Researcher: The target is an HxlR family transcriptional regulator from Parvularculaceae.

Target sequence: MATNPPKQSRIPVTECNLAKAFDQIGDRWSLLILRSAFYGLRRFGDIQQELGIPRTVLSNRLKKFVEHDIMVTRNYREPGQRPRPEYFLTQKGADLAVSLIALNQWGDKWLGKGQAPLEFLDRETNKPVVASLAADPATAIPMSQIKRRINI

Starting minibinder: EEEISKEIKDLFTAVANIYALLSEDKSAEEFFNELAKLYLKARKESGGKLDSMEIFFEAYDLFEEELEKQ

Backbone model:
């Protein structure tokens, strides 16, 4: 069997920022809740209905997002109703958009069949874009210039 | 008097980018500018009685109302 790479060629898990990110968002329900937020859903009931997520799990994950400054929360009240919680992405939370797009496009490549259900386009050219590494940040298309196309 | 804190501007940016992603015809800059305008209006109307987060949420409520009229 091949030997493992030298220990010094890897950083410890406790120093790995990817691992730290997983601690905050690295479960299925957390990622799906973030997806719902990027679709513009902010109300507890709407997210619950979209995902079919158990109420206690949703409450726990949203509480963690607020504790980690991924979201802020307030109560809102529709006329004649009790106050209900709403959740808004902070900049920290919103910065996950590119990561979720990258994961979505990985899913398109390996798990999809035919045309991608959701494409991301350059708003001005209407051409598809991909999440990729850029050597020069100035060449990257900012999220503010992205729109989406639903193909289903 | 004329400045909106970085914390609040960051929230505007997060909201604006989401709505731009969902919109066929409006840019994130347009959504940001509308939110900023509504924030300043709500701040003025608050008479110093609301903190910046309360004013942000008031501005967001006004923003959502305007979008529903469109």
């Amino acid at each position: 069997m091949a030997t493992n790479p030298p220990k010094q060629s890897r950083i410890p898990v406790t120093e790995c920022n990817l691992a730290k990110a997983f601690d905050q968002i690295g479960d299925r329900w957390s990622l799906l809740i973030l997806r719902s937020a990027f679709y513009g859903l902010r109300r507890f009931g709407d997210i619950q209905q979209e995902l079919g997520i158990p109420r206690t799990v949703l409450s726990n994950r949203l509480k963690k997002f607020v504790e980690h400054d991924i979201m802020v929360t307030r109560n809102y009240r529709e006329p004649g109703q009790r106050p209900r919680p709403e959740y808004f992405l902070t900049q920290k939370g919103a910065d996950l958009a590119v990561s979720l797009i990258a994961l979505n496009q990985w899913g398109d490549k390996w798990l999809g069949k035919g045309q991608a259900p959701l494409e991301f386009l350059d708003r001005e050219t209407n051409k598809p874009v991909v999440a990729s590494l850029a050597a020069d940040p100035a060449t990257a298309i900012p999220m503010s210039q992205i729109k989406r196309r639903i193909n289903i | 008097e004329e400045e909106i804190s970085k914390e609040i501007k960051d929230l505007f940016t997060a909201v604006a980018n989401i709505y731009a992603l969902l919109s066929e015809d409006k840019s994130a800059e347009e959504f940001f500018n509308e939110l900023a305008k509504l924030y300043l209006k709500a701040r003025k109307e608050s008479g110093g009685k609301l903190d910046s987060m309360e004013i942000f949420f008031e501005a967001y409520d006004l923003f959502e109302e305007e979008l529903e009229k469109q």

Modeller: All structures and outcomes here are computed predictions, untested by experiment.

Researcher: What does Asp10Gln + Glu24Tyr do to the binder? Asp10 in helix 1 rests on target Gln91, and loop residue Glu24 grazes target Arg123 and Lys147.

Modeller: The modelled interaction gets weaker, and no reliable binding position emerges. Losing an acid near two basic residues may matter, but the substitutions cannot be separated.

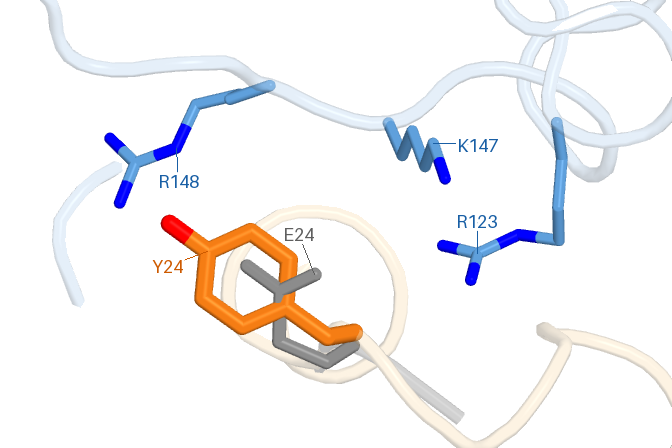
Glu24Tyr near target Arg123, Lys147 and Arg148, with the old side chain gray, the new one orange and target residues blue. The close-ups each come from a single predicted structure, whose polar contacts are dashed; the text goes by what most predictions agree on, which may be fewer bonds.

Researcher: And Ala14Val? This helix 1 alanine just reaches target Leu89, Thr90, Gln91 and Ala94.

Modeller: Predicted binding strengthens, so this variant becomes the template for further substitutions. Valine packs against target Leu89, Gln91 and Ala94, although binder Leu11 leaves target Thr90. Two extra methyl groups probably fill space that alanine leaves empty.

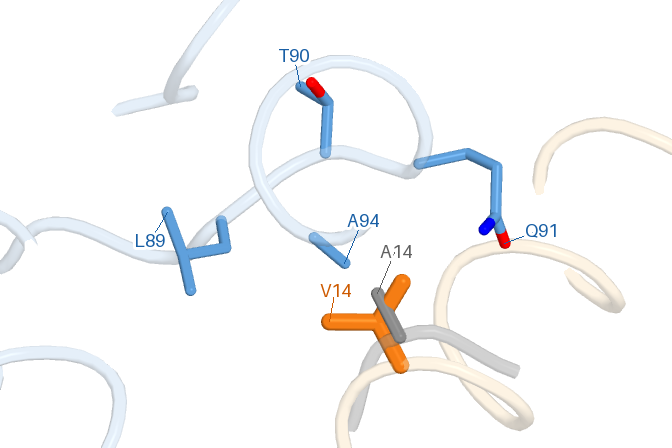
Ala14Val beside target Leu89, Thr90, Gln91 and Ala94.

Researcher: What about Leu21Tyr + Met53Tyr? Leu21 nestles against target Phe120, Ile146, Lys147 and Arg148, while Met53 in helix 3 brushes target Val72.

Modeller: They weaken the modelled interaction. Tyr21 loses target Ile146, and Tyr53 finds no lasting partner. A flat, polar-tipped ring may fit less well than leucine, though either substitution could be responsible.

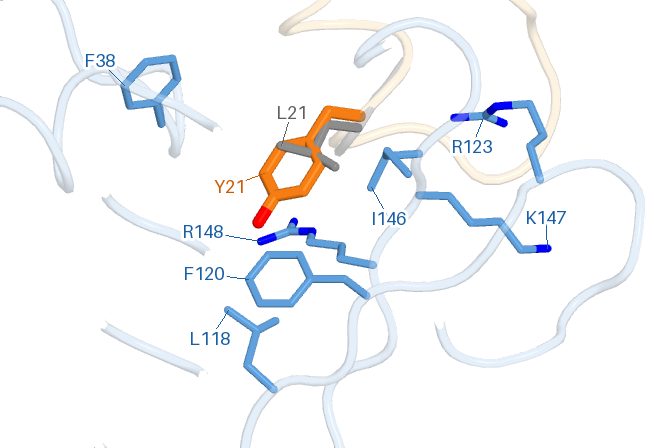
Leu21Tyr among target Phe120, Ile146, Lys147 and Arg148.

Researcher: Ala59 in helix 3 has no consistent target contact. What happens with Ala59Gly?

Modeller: The modelled interaction gets far weaker, with no dependable placement of the binder. Contacts don't explain this, but glycine's flexibility may destabilize the helix.

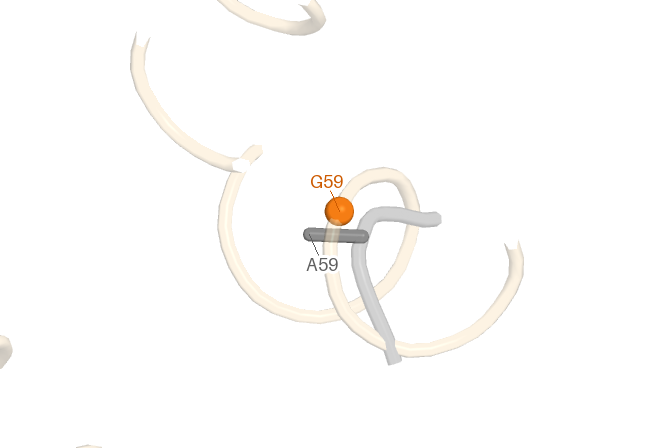
Ala59Gly, with no target residue close enough to draw.

Researcher: How does Thr13Tyr + Lys26Asp + Tyr60Ile fare? Thr13 skims target Gln91, and Lys26 skims target Arg123. Tyr60 in helix 3 lies against target Arg42 and Phe88, hydrogen-bonding to the arginine.

Modeller: Predicted binding weakens. Tyr13 has no stable contact, Asp26 stays marginal, and Ile60 keeps only target Phe88. Losing the tyrosine's hold on target Arg42 is a plausible contributor.

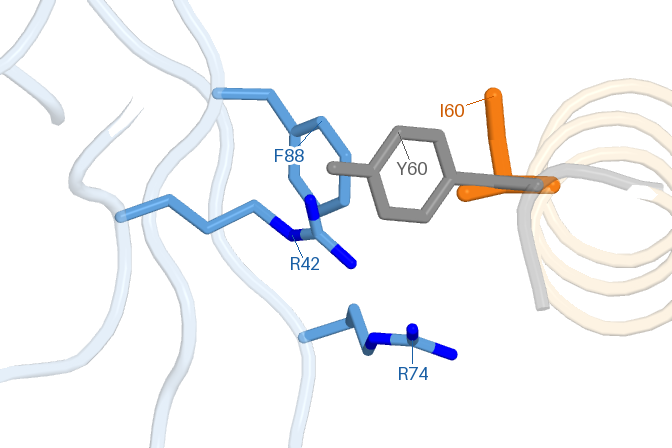
Tyr60Ile beside target Arg42, Arg74 and Phe88.

Researcher: And Ala20Leu + Phe57Ile? Ala20's backbone hydrogen-bonds to target Arg123, and Phe57 leans on target Arg74 and Phe88.

Modeller: The modelled interaction becomes much weaker, and the binder's position is uncertain. Leucine might crowd the backbone bond, or isoleucine might poorly replace a broad aromatic face.

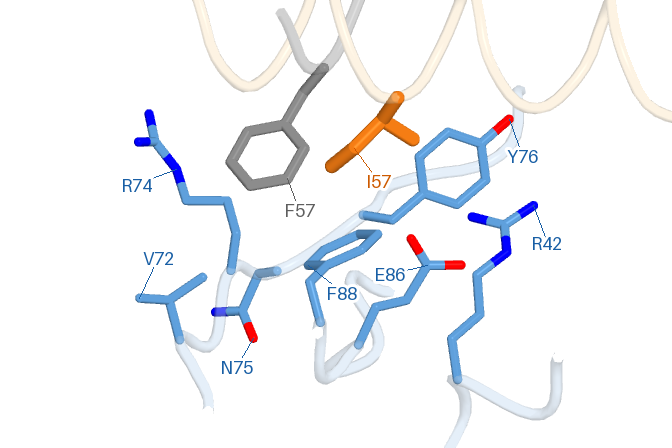
Phe57Ile near target Arg74 and Phe88.

Researcher: What about Ile18Met + Phe57Gln? Alongside that same phenylalanine, it changes Ile18, which lightly touches target Ala37, Phe38, Gly40 and Leu89.

Modeller: This variant is weaker in the model. Met18 packs against target Phe38 and Gly40. Gln57 keeps phenylalanine's partners and hydrogen-bonds to target Glu86 and the backbone of Arg74 and Asn75. However, binder Tyr60 loses its hydrogen bond to target Arg42, and binder Asp61 its salt bridge to target Arg74. The new bonds may not repay those losses.

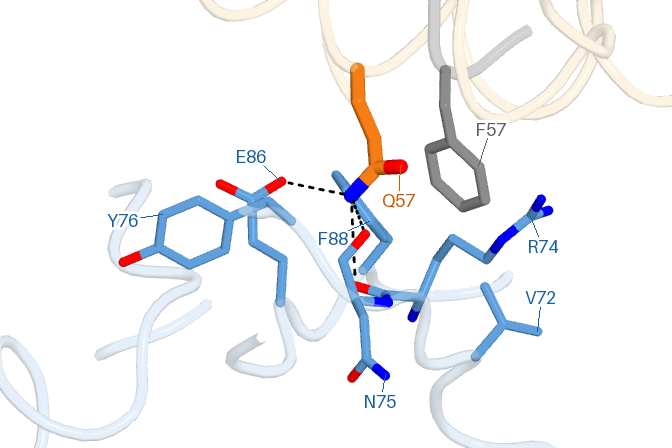
Phe57Gln among target Arg74, Asn75, Glu86 and Phe88.

Researcher: What does Thr13Ile + Leu21Lys do? Thr13 is at the fringe by target Gln91, and Leu21 sits against target Phe120, Ile146, Lys147 and Arg148.

Modeller: Predicted binding drops sharply, leaving no trustworthy arrangement of the complex. I suspect lysine, which brings positive charge to a greasy patch with basic neighbours, but it isn't isolated.

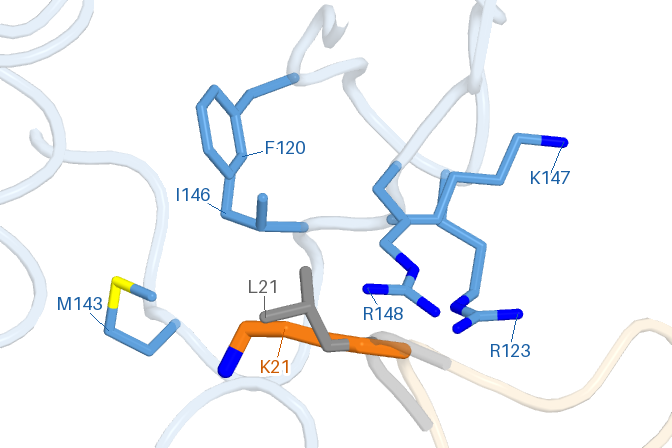
Leu21Lys near target Phe120, Ile146, Lys147 and Arg148.

Researcher: And Asn17Ile + Leu22Asn? In helix 1, Asn17 touches target Ser144 and Leu22 touches target Tyr39.

Modeller: The modelled interaction gets stronger, and both enter the template. Ile17 packs against target Met143 as well as Ser144, while Asn22 contacts and hydrogen-bonds to target Arg148. Nearby, binder Leu21 gains a backbone-to-backbone bond with that arginine, binder Ser23 a backbone bond to target Arg123, and binder Glu24 a salt bridge to target Lys147. Together, the pair seems to seat the helix end and loop more closely.

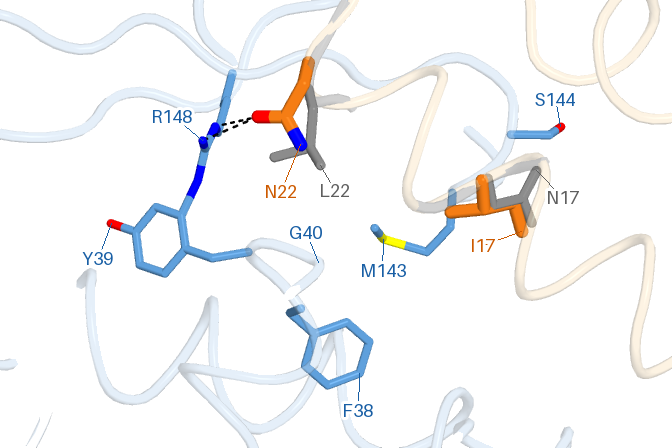
Asn17Ile and Leu22Asn near target Tyr39, Met143, Ser144 and Arg148.

Researcher: How about Ile18Ser + Phe56Met? Ile18 has its light contacts around target Phe38, and Phe56 in helix 3 grazes target Phe88.

Modeller: Weaker binding is predicted. Ser18 only brushes target Phe38, Tyr39, Gly40 and Arg42, and Met56 keeps no regular contact. Both may give up useful hydrophobic surface.

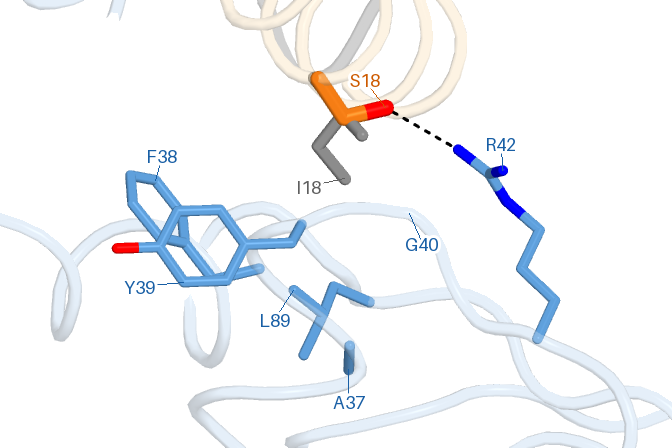
Ile18Ser near target Phe38, Tyr39, Gly40 and Arg42.

Researcher: What follows from Asp10Ser + Val14Ile? Both old residues contact target Gln91, and Val14 also meets target Leu89 and Ala94.

Modeller: The modelled interaction weakens. Yet Ser10 hydrogen-bonds to target Gln91 and Ile14 adds target Thr90, so the contacts offer no explanation. Isoleucine may be a little too large.

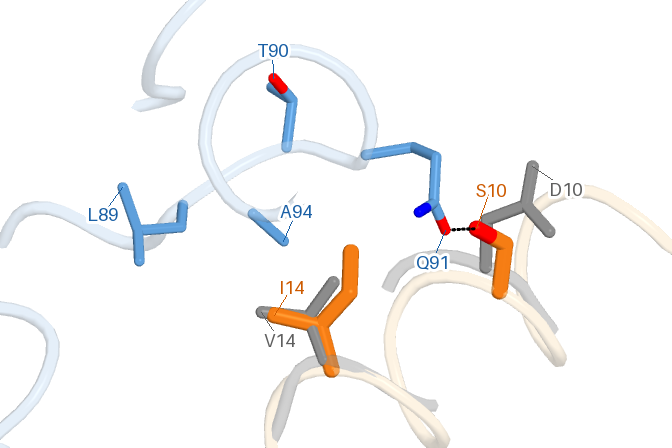
Val14Ile and Asp10Ser beside target Leu89, Thr90, Gln91 and Ala94.

Researcher: And Asp10Arg + Ala20Phe + Tyr60Val? Asp10 rests on target Gln91, Ala20's backbone bonds to target Arg123, and Tyr60 spans target Arg42 and Phe88.

Modeller: Computed binding is weaker. Arg10 hardly reaches target Gln91, and Val60 retains only target Phe88. Phe20 packs against target Arg123, Ser144 and Ile146 but lacks the backbone bond. Its ring may displace its neighbours, since binder Ile17 loses target Ser144 and binder Leu21 loses target Ile146 and Lys147.

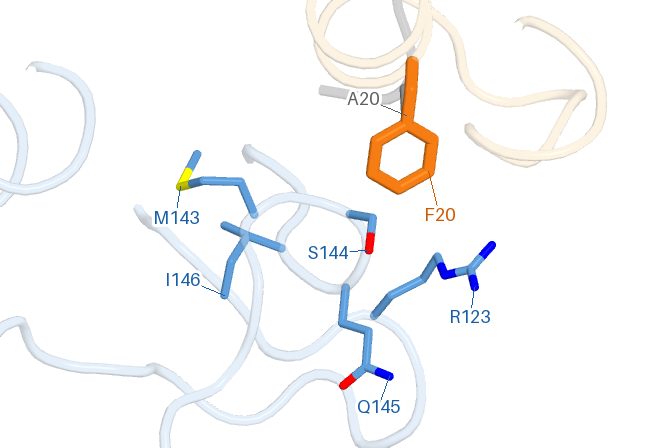
Ala20Phe beside target Arg123, Ser144 and Ile146.

Researcher: What about Asp10Ser + Glu64Arg? Asp10 still touches target Gln91. Glu64 in helix 3 pairs with target Arg42 in the starting design but has no persistent contact in the template.

Modeller: This pair strengthens the modelled interaction and is carried forward. Ser10 only grazes target Gln91, while Arg64 forms a salt bridge with target Glu86 despite the like charge of target Arg43 nearby. The bridge may help, though neither substitution appears alone.

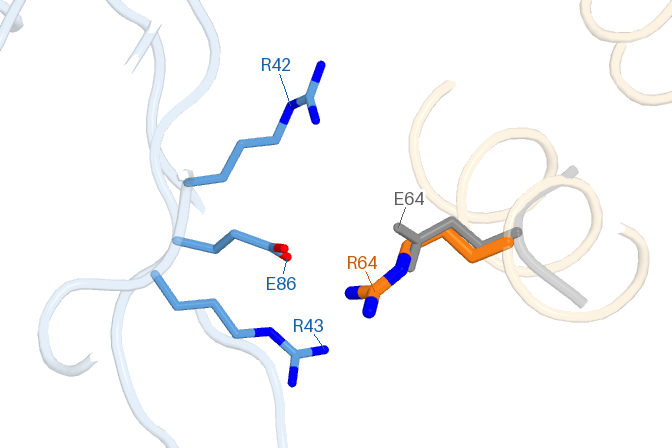
Glu64Arg near target Arg42, Arg43 and Glu86.

Researcher: How does Lys26Leu + Asp61Asn + Arg64Ala compare? Lys26's backbone bonds to target Arg123, while Asp61 and Arg64 form salt bridges with target Arg74 and Glu86, respectively.

Modeller: The modelled interaction is far weaker. Leu26 preserves the backbone bond, Asn61 hydrogen-bonds to target Arg74 and touches target Tyr76, and Ala64 loses contact. Removing two salt bridges from helix 3 is the likeliest cause.

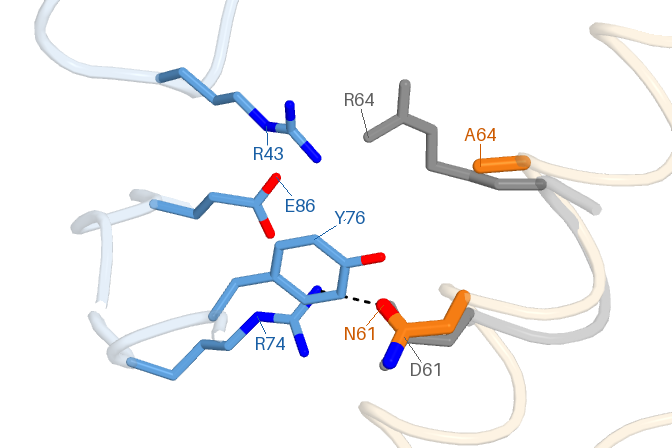
Asp61Asn and Arg64Ala near target Arg74, Tyr76 and Glu86.

Researcher: And Ile18Val + Tyr19Asp + Asp51Thr? Ile18 now packs against target Phe38, Tyr19 brushes target Arg42, and loop residue Asp51 has no regular target partner.

Modeller: Predicted binding gets stronger, and the template takes all three. Val18 keeps target Phe38, Asp19 forms a salt bridge with target Arg42, and Thr51 stays off the interface. Binder Asn22 also gains target Tyr39 and a bond to the backbone of target Phe38. Pairing an acid with the arginine plausibly helps, but the credit cannot be divided.

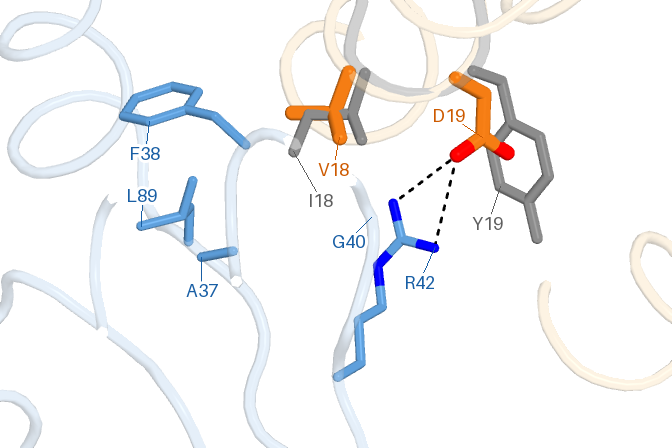
Ile18Val and Tyr19Asp beside target Phe38, Gly40 and Arg42.

Researcher: What does Glu24Asp do? Glu24 has a salt bridge with target Lys147.

Modeller: The modelled interaction is essentially unchanged, so the template keeps glutamate. Aspartate makes the same bridge, suggesting that either length of acid serves.

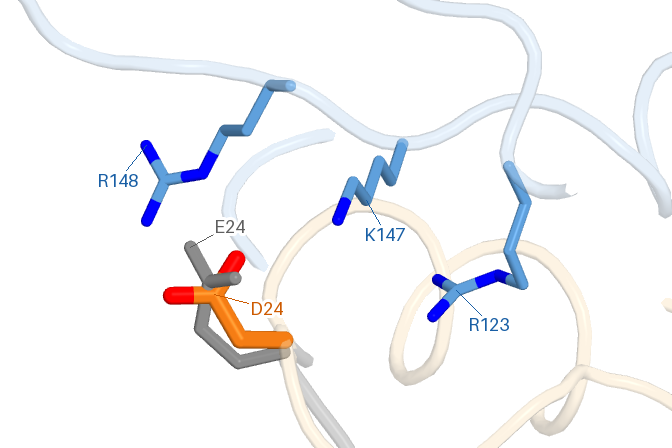
Glu24Asp near target Arg123, Lys147 and Arg148.

Researcher: And Phe56Pro? Phe56 now lies against target Phe88.

Modeller: It weakens predicted binding. Proline loses that contact, although binder Val15 picks it up. Besides removing an aromatic ring, proline lacks a backbone NH and may distort helix 3.

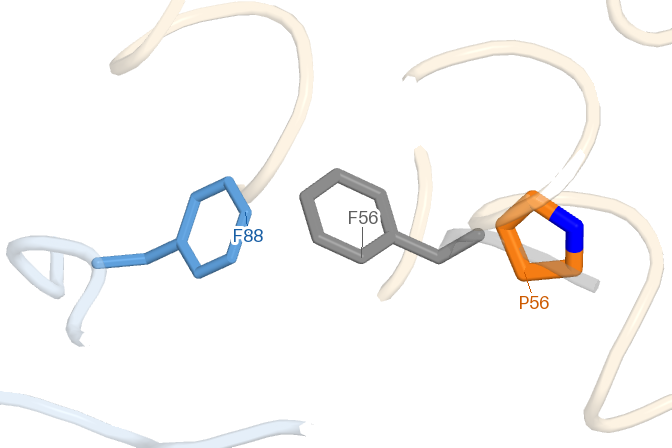
Phe56Pro beside target Phe88.

Researcher: Which design is best overall?

Modeller: The one carrying Asp10Ser + Ala14Val + Asn17Ile + Ile18Val + Tyr19Asp + Leu22Asn + Asp51Thr + Glu64Arg. Its modelled interaction is far stronger than the starting design's, and its interface is confidently predicted.

Final sequence: EEEISKEIKSLFTVVAIVDALNSEDKSAEEFFNELAKLYLKARKESGGKLTSMEIFFEAYDLFREELEKQ

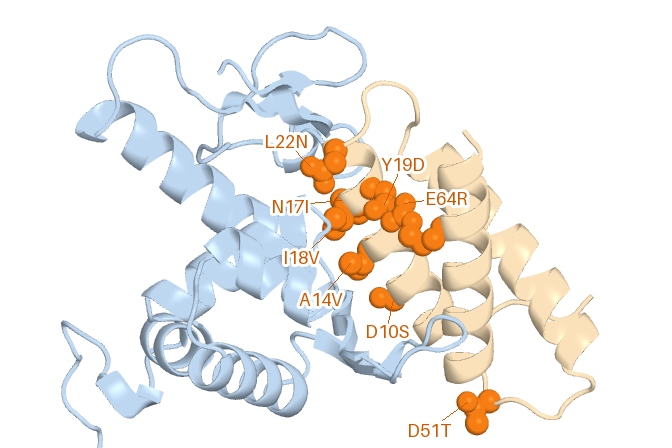
The whole final complex, with the target pale blue, the binder pale orange and side chains that differ from the start as orange spheres.

Researcher: What does this target want from a binder?

Modeller: On helix 1, the predictions favor compact hydrophobic side chains: Val14 against target Leu89 and Ala94, Ile17 against target Met143, Val18 against target Phe38, and Leu21 against target Phe120 and Ile146. They favor a small residue at binder position 20, where the backbone bonds to target Arg123, and polar Asn22 for hydrogen bonds to target Arg148 and the backbone of Phe38 and Tyr39.

On helix 3, they favor aromatic Phe56, Phe57 and Tyr60 around target Phe88. Acids at binder positions 19, 24 and 61 complement target Arg42, Lys147 and Arg74, respectively. Binder Arg64 is less certain, since in the final model it lies near target Arg42 without its bridge to Glu86.

The predictions argue against glycine or proline within helix 3. More tentatively, because those substitutions come in groups, they discourage bulk at binder position 20, lysine or tyrosine at 21, and removing helix 3's rings or salt bridges.